# Reading a minibinder's interface with a YopX domain protein

The surface covered by this binder combined a short helix, nearby strands and several loops of a YopX domain-containing protein from Prevotellaceae. It offered aromatic and aliphatic side chains, interspersed with charges and exposed backbone.

Target sequence: MNREILFRAKCFGNWRYGSYVHFDKKPIYNCYNCNYKDFIVTNEEDGEHYYPITDLSSIGQYWWLNDKNGKKIFKGDVLFQEQELLGVVCISKRYGVSILKKKTTWSLINFVLDSDFDAGVLSDIEVRGNIYDNPELMK

Starting binder, 82 residues: SKSISKEKIDEFKSKLKPYLKGSKGPEEIINKVVPIAKMAFAGNPNFVKPFVKSMEESELSPAVRMNIALDLKDFLKELRKQ

Co-folded model of the target and the binder:
């Protein structure tokens, strides 16, 4: 099955959700925002909107996993299992999509395959925030 | 012991192939994942470790690895429904 391709990023302090577009060169002649190379693009009722990404570190992909409340899990999200911090969703070369807590990294695939849950639903997991808005959750 | 029909294995392989377009050695990846699916369906709880290790050793993107994992989980769930 084809899965939804969805990204988010902070654009002037606001989270925007949509397609991620990167230009190799600043789009001086054919672009709405000539000073930026990275955008979240949305398709709204009045047409396509290009939102310049102002915090490149905040760019994150939806990983096709939802928490117990149906919330989509993105890179940078802080996950809890019951009342305990599980870690932050990250990418590592070794494990791919991973959970990081205090220098320990685990593959998120372990949770997908070890559970009795339907594919894409982590029903004992809750997104409590993200590392960009809620860095205090990691302490 | 439980076994998976050839028809179901072929369906599973066909779901994996689109993710592997342009990858090095798509048949090699499929040949690693299919035995793991058979192990899991036969009730061996130790299938997760060899799957994760196979993904670690691959040059597959994080997205492709997650797609394969989710499709494996869906496949196993469908088989258990009969």
């Amino acid at each position: 099955m084809n899965r939804e391709i969805l990204f988010r990023a902070k654009c002037f302090g606001n989270w925007r959700y949509g397609s991620y577009v990167h230009f190799d060169k600043k789009p001086i002649y054919n672009c709405y925002n000539c000073n930026y190379k990275d955008f979240i693009v949305t398709n709204e009722e009045d047409g396509e909107h290009y939102y310049p990404i102002t915090d490149l570190s905040s760019i994150g992909q939806y990983w096709w996993l939802n928490d117990k409340n149906g919330k989509k899990i993105f890179k940078g999200d802080v996950l809890f299992q019951e009342q305990e911090l599980l870690g932050v969703v990250c990418i590592s070369k070794r494990y791919g999509v991973s959970i990081l807590k205090k220098k320990t990294t685990w593959s998120l695939i372990n949770f997908v395959l070890d559970s009795d849950f339907d594919a894409g639903v982590l029903s004992d997991i809750e997104v409590r925030g993200n590392i960009y808005d809620n860095p205090e959750l990691m302490k | 012991s439980k076994s998976i029909s050839k028809e179901k294995i072929d369906e599973f392989k066909s779901k994996l192939k689109p993710y592997l377009k342009g990858s090095k050695g798509p048949e090699e990846i499929i040949n690693k994942v299919v035995p793991i699916a058979k192990m899991a369906f036969a009730g061996n709880p130790n299938f997760v470790k060899p799957f994760v290790k196979s993904m670690e050793e691959s040059e597959l993107s994080p997205a492709v690895r997650m797609n394969i994992a989710l499709d494996l989980k869906d496949f196993l769930k469908e088989l258990r429904k009969q």

The binder's third helix lay against the target's helix at Ile109, Asn110 and Leu113. Its fourth helix ran across the target's Trp63 and Trp64 toward Arg3 and the loop from Ser115 to Ala119.

Every effect came from comparing predicted interfaces, so structures and outcomes alike were computed rather than measured. Each variant was built on, and judged against, the best design so far, the incumbent.

## F51Y and E56D

Together, F51Y and E56D were expected to reduce affinity. The binder's Phe51 had packed against the target's Ile109 and Leu113, while its Glu56 formed a salt bridge with Arg94. Neither replacement held a steady contact, and the pose shifted. An added hydroxyl may have suited the hydrophobic patch poorly, or the shorter acid may have fallen short.

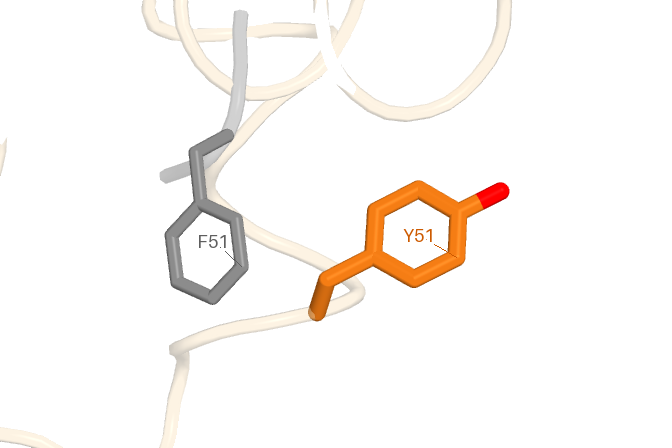
F51Y, with the old binder laid onto the new pose: old side chain gray, new orange, and no target residue (blue in other close-ups) near enough to draw. These views use one predicted model apiece and draw its polar contacts as dashes; some don't hold up in repeat predictions, and the text doesn't count them.

## A63R

A63R left predicted affinity about the same. The arginine kept alanine's contact with the target's Trp64 and added a hydrogen bond to Gln61, to no evident benefit.

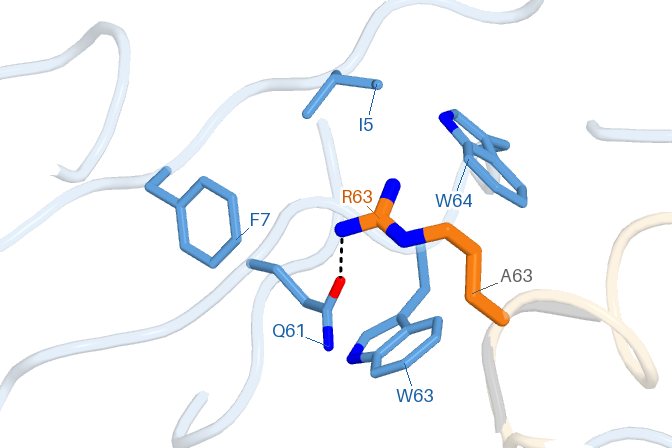
A63R beside target Gln61, Trp63 and Trp64.

## A63E and D74E

The pairing of A63E with D74E was expected to enhance affinity, and became the incumbent. The binder's Glu63 extended beyond the target's Trp64 to touch Gln61 and Trp63. Its Glu74 preserved the salt bridge to the target's Arg3 and also reached Ala119. Longer side chains plausibly filled the interface better, though neither swap could be credited alone.

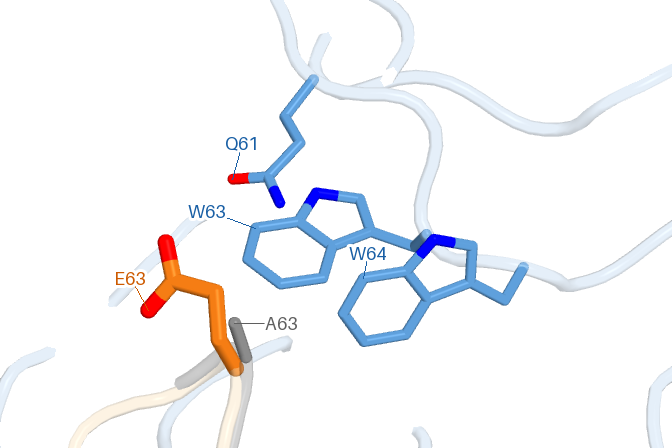
A63E with target Gln61, Trp63 and Trp64.

## L70V

L70V was expected to reduce affinity. Leucine had nestled among the target's Arg3, Trp64, Val112 and Ala119, whereas valine reached only Met1 and Arg3. The binder's Lys73 also lost its hydrogen bond to the backbone of target Val112. Valine was probably too short to span this largely nonpolar site.

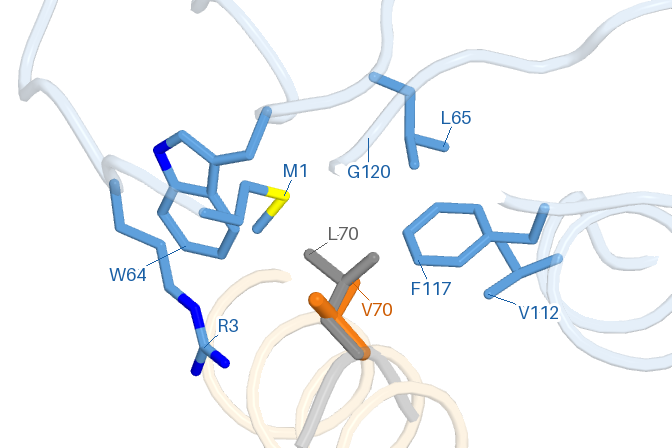
L70V among target Met1, Arg3, Trp64 and Val112.

## E74Q

With E74Q, predicted affinity hardly moved. The neutral amide gave up the salt bridge to the target's Arg3 and only grazed Ala119, suggesting that this particular charge pair was dispensable.

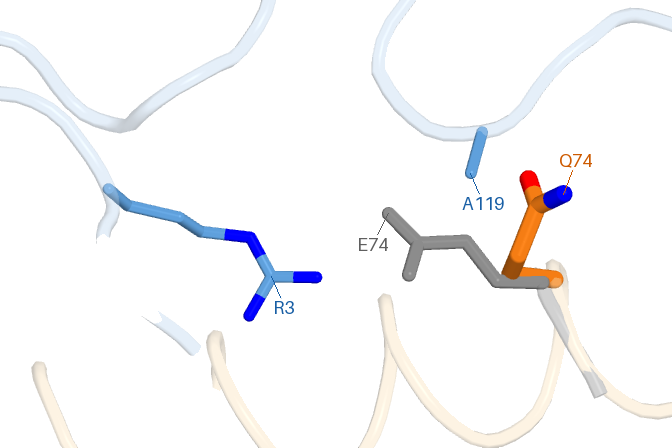
E74Q near target Arg3 and Ala119.

## V52Q

V52Q was expected to enhance affinity and was carried forward. Valine had only brushed the target's Ser107, Ile109 and Asn110. Glutamine lay against Tyr95 and Asn110 and hydrogen-bonded to the latter, so its length and polar tip seemed to put an underused position to work.

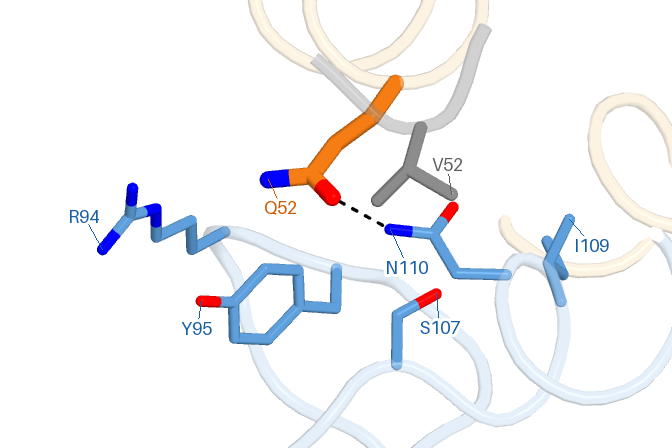
V52Q with target Tyr95, Ser107, Ile109 and Asn110.

## D71E

Predicted affinity was essentially unchanged by D71E. Either acid formed a salt bridge with the target's Arg3, whose flexible side chain presumably accommodated both lengths.

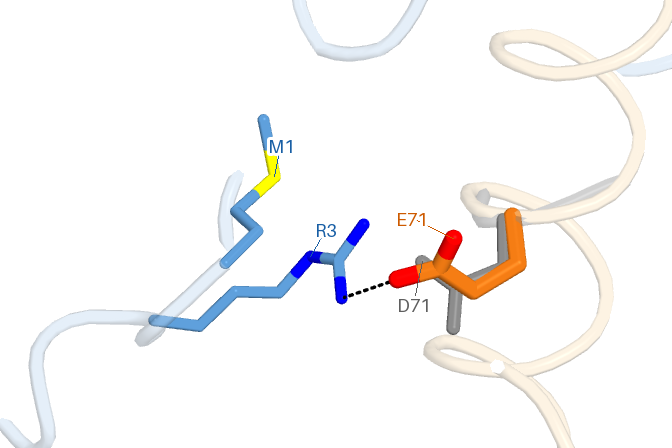
D71E beside target Met1 and Arg3.

## R65W and N67V

Combining R65W with N67V was expected to reduce affinity. The binder's Arg65 had hydrogen-bonded to the backbone of target Arg94, while tryptophan merely skimmed Ile109. Valine kept asparagine's packing on the target's Trp64 but could not replace its hydrogen bond to Arg3. The binder's Tyr19 also let go of Arg3, and these losses may have added up.

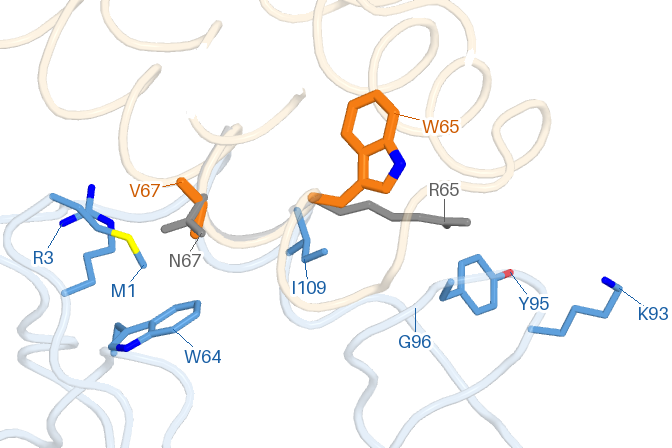
R65W and N67V near target Arg3, Trp64, Lys93 and Ile109.

## V48S and Q52N

V48S with Q52N made little difference to predicted affinity. Serine retained valine's contacts with the target's Asn110 and Leu113 and hydrogen-bonded to Asp114. The shorter amide at binder position 52 kept the target's Tyr95 but lost Asn110. Gains and losses may have cancelled.

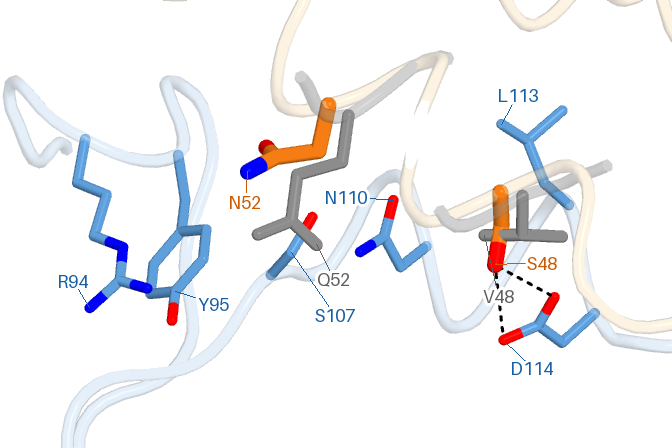
V48S and Q52N with target Tyr95, Asn110, Leu113 and Asp114.

## E63G and K73R

A reduction in affinity was expected from E63G with K73R. Glycine surrendered most of glutamate's packing on the target's Gln61, Trp63 and Trp64, and generally favors helices less. The binder's Lys73 had donated hydrogen bonds to the backbone of target Val112, Ser115 and Phe117. Arginine lost the bond to Val112 and the contact with Ala119, perhaps because its broad tip fitted the loop less well.

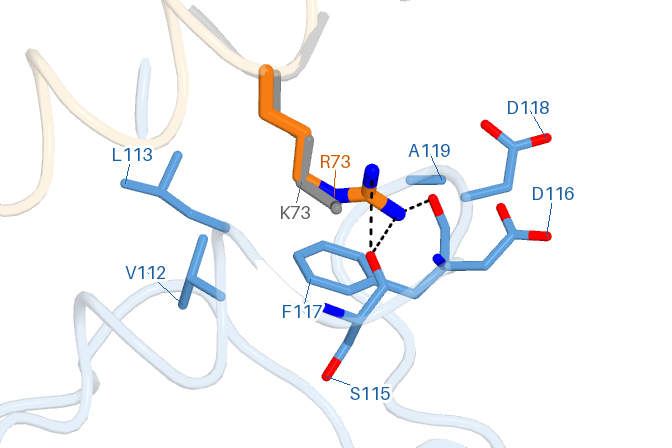
K73R against target Val112, Ser115, Asp116 and Phe117.

## E63W and M66V

E63W and M66V together were expected to reduce affinity sharply. The new tryptophan kept glutamate's partners, added the target's Ile5 and hydrogen-bonded to Gln61. Valine, like methionine, touched the target's Trp64, Val97 and Ile109, although the binder's Phe51 lost Ile109. The contacts did not explain so large a drop.

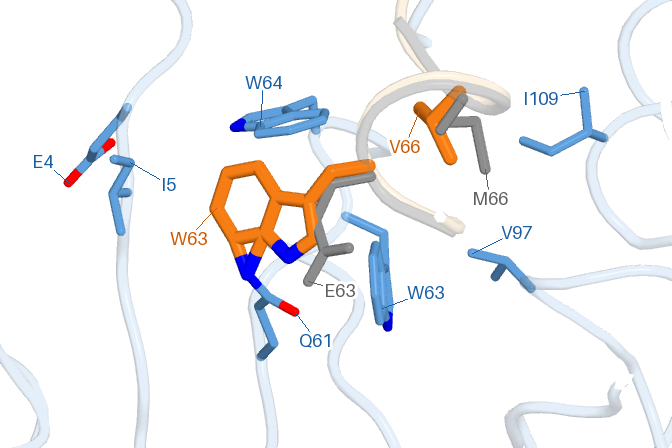
M66V and E63W among target Ile5, Gln61, Trp63, Trp64, Val97 and Ile109.

## E56R and L70W

For E56R with L70W, the expectation was reduced affinity. Arginine replaced a salt bridge with a like charge beside the target's Arg94. Tryptophan kept leucine's contacts with target Arg3 and Trp64, traded Ala119 for Gly120, and reached Leu65 and Val112. Meanwhile the binder's Val48 and Gln52 lost contacts, hinting that the bulky ring had disturbed the seating of the third helix.

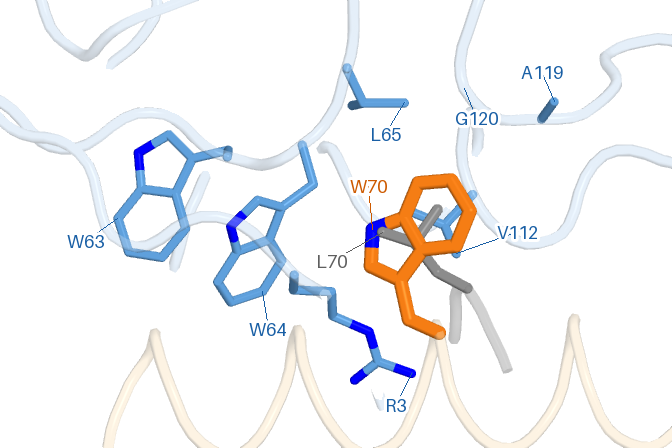
L70W among target Arg3, Trp64, Leu65, Val112 and Gly120.

## V48W and L70D

V48W plus L70D was expected to reduce affinity. The binder adopted a different pose, with its Trp48 on the target's Asn110 and Phe111, away from Leu113 and Asp114. Its Asp70 abandoned leucine's site, forming a salt bridge with target Arg94 and a hydrogen bond with Tyr95. Either the added bulk or a charge at a nonpolar site could have driven the move.

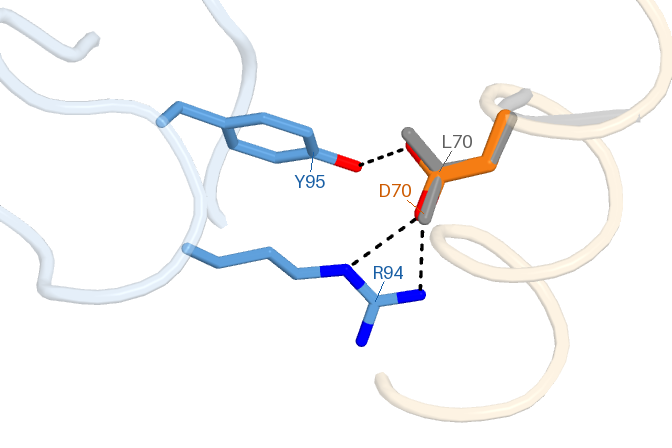
L70D with target Arg94 and Tyr95, the old binder laid onto the new pose.

## E56R and A69M

Paired with A69M, E56R left predicted affinity roughly level. Arginine again sat near the target's positive Arg94, while methionine extended alanine's contact with Leu113 to Ile109 and Val112. Either the packing offset the repulsion or the salt bridge mattered little, which cast suspicion on L70W in the earlier pairing.

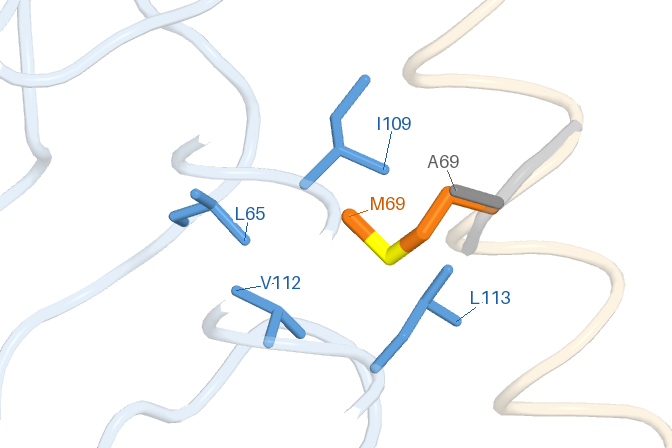
A69M beside target Leu65, Ile109, Val112 and Leu113.

## L72V and K73Q

Affinity was expected to fall with L72V and K73Q. At binder position 72, both residues scarcely reached the target's Leu113. Glutamine kept lysine's hydrogen bond to the backbone of target Val112 but lost those to Ser115 and Phe117. That seemed the likelier cause, since lysine's charged amine is well suited to a cluster of carbonyls.

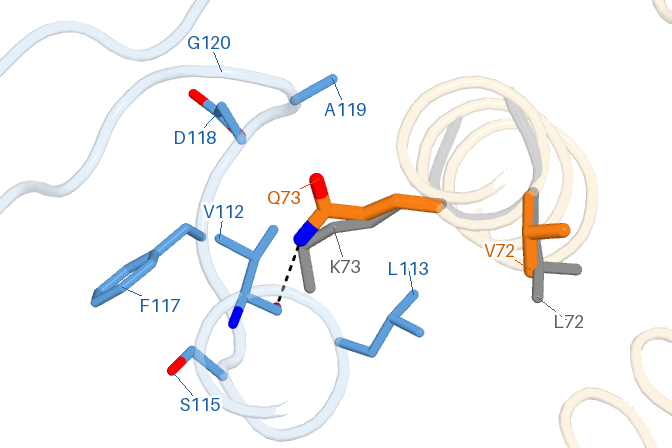
K73Q and L72V near target Val112, Leu113, Ser115 and Phe117.

## L70K

L70K was expected to reduce affinity severely. The variant could not be placed on the target with confidence, so its contacts were unknown. Putting a positive charge where leucine had packed against the target's Trp64 and Ala119, right beside Arg3, was probably costly.

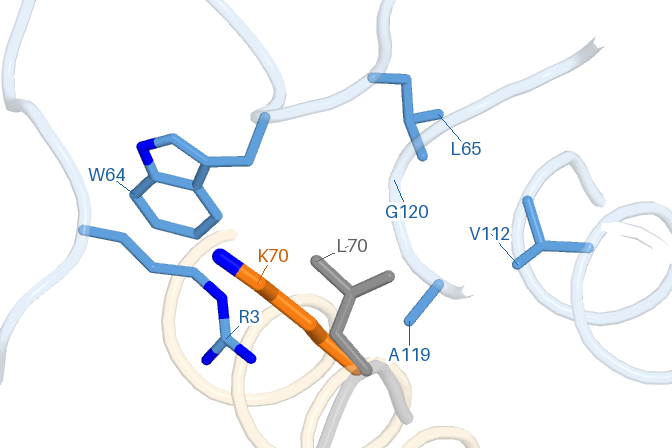
L70K, laid onto the earlier design's pose, with target Arg3, Trp64, Val112 and Ala119.

## V48I and N67E

V48I and N67E were jointly neutral for predicted affinity. Isoleucine touched the target's Asn110, Leu113 and Asp114, as valine had. Glutamate lost asparagine's hydrogen bond to target Arg3 but stayed on Trp64 and picked up Met1, so that bond appeared nonessential.

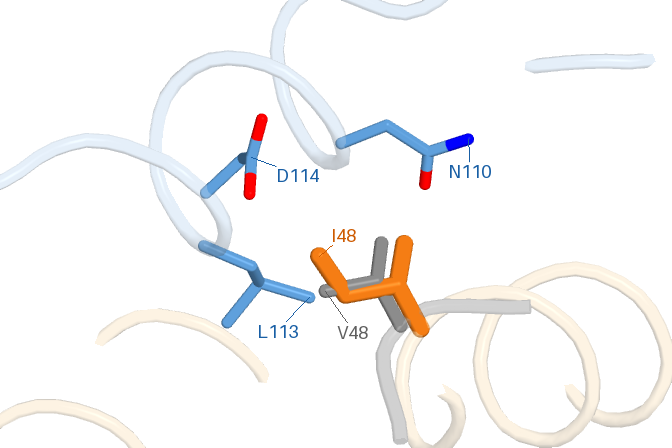
V48I against target Asn110, Leu113 and Asp114.

## R65Q

R65Q had no appreciable effect on predicted affinity. Glutamine lost the hydrogen bond to the backbone of target Arg94 and only brushed Tyr95 and Ile109. Losing that bond was therefore unlikely, by itself, to explain the R65W and N67V result.

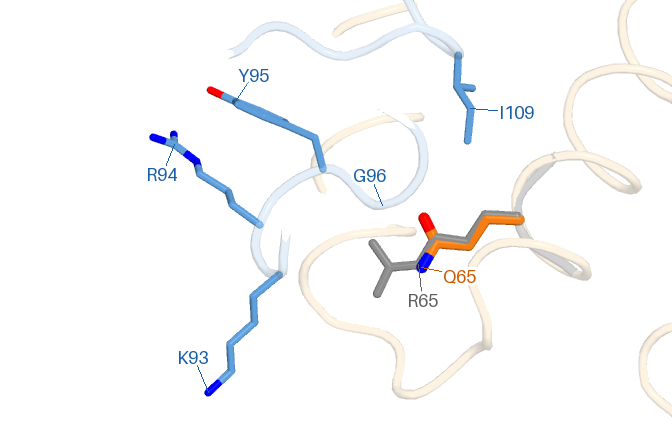
R65Q near target Arg94, Tyr95 and Ile109.

## What this target wanted from a binder

The best design carried V52Q, A63E and D74E. Its interface was modelled confidently, and it was expected to bind more tightly than the starting design.

Final binder: SKSISKEKIDEFKSKLKPYLKGSKGPEEIINKVVPIAKMAFAGNPNFVKPFQKSMEESELSPEVRMNIALDLKEFLKELRKQ

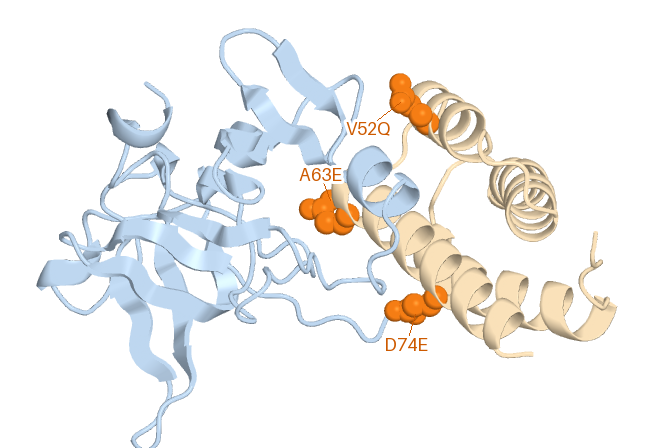
The final complex, target pale blue and binder pale orange, with side chains that differ from the start as orange spheres.

The predictions most clearly favored leucine at binder position 70, a medium-sized hydrophobe between the target's Arg3, Trp64 and Ala119. They also favored glutamine at binder position 52, reaching target Tyr95 and Asn110. On evidence from paired swaps, they supported keeping the binder's Lys73 against the loop backbone, its Phe51 and Met66 on the hydrophobic surface around target Ile109, and its glutamates at 63 and 74.

Several individual salt bridges and hydrogen bonds looked negotiable, with binder positions 65, 71 and 74 accepting polar alternatives and position 48 accepting serine or isoleucine in combination. The predictions argued against shrinking, enlarging or charging position 70, replacing Lys73, or adding tryptophans merely to gain contact, since every variant that introduced one was expected to lose affinity.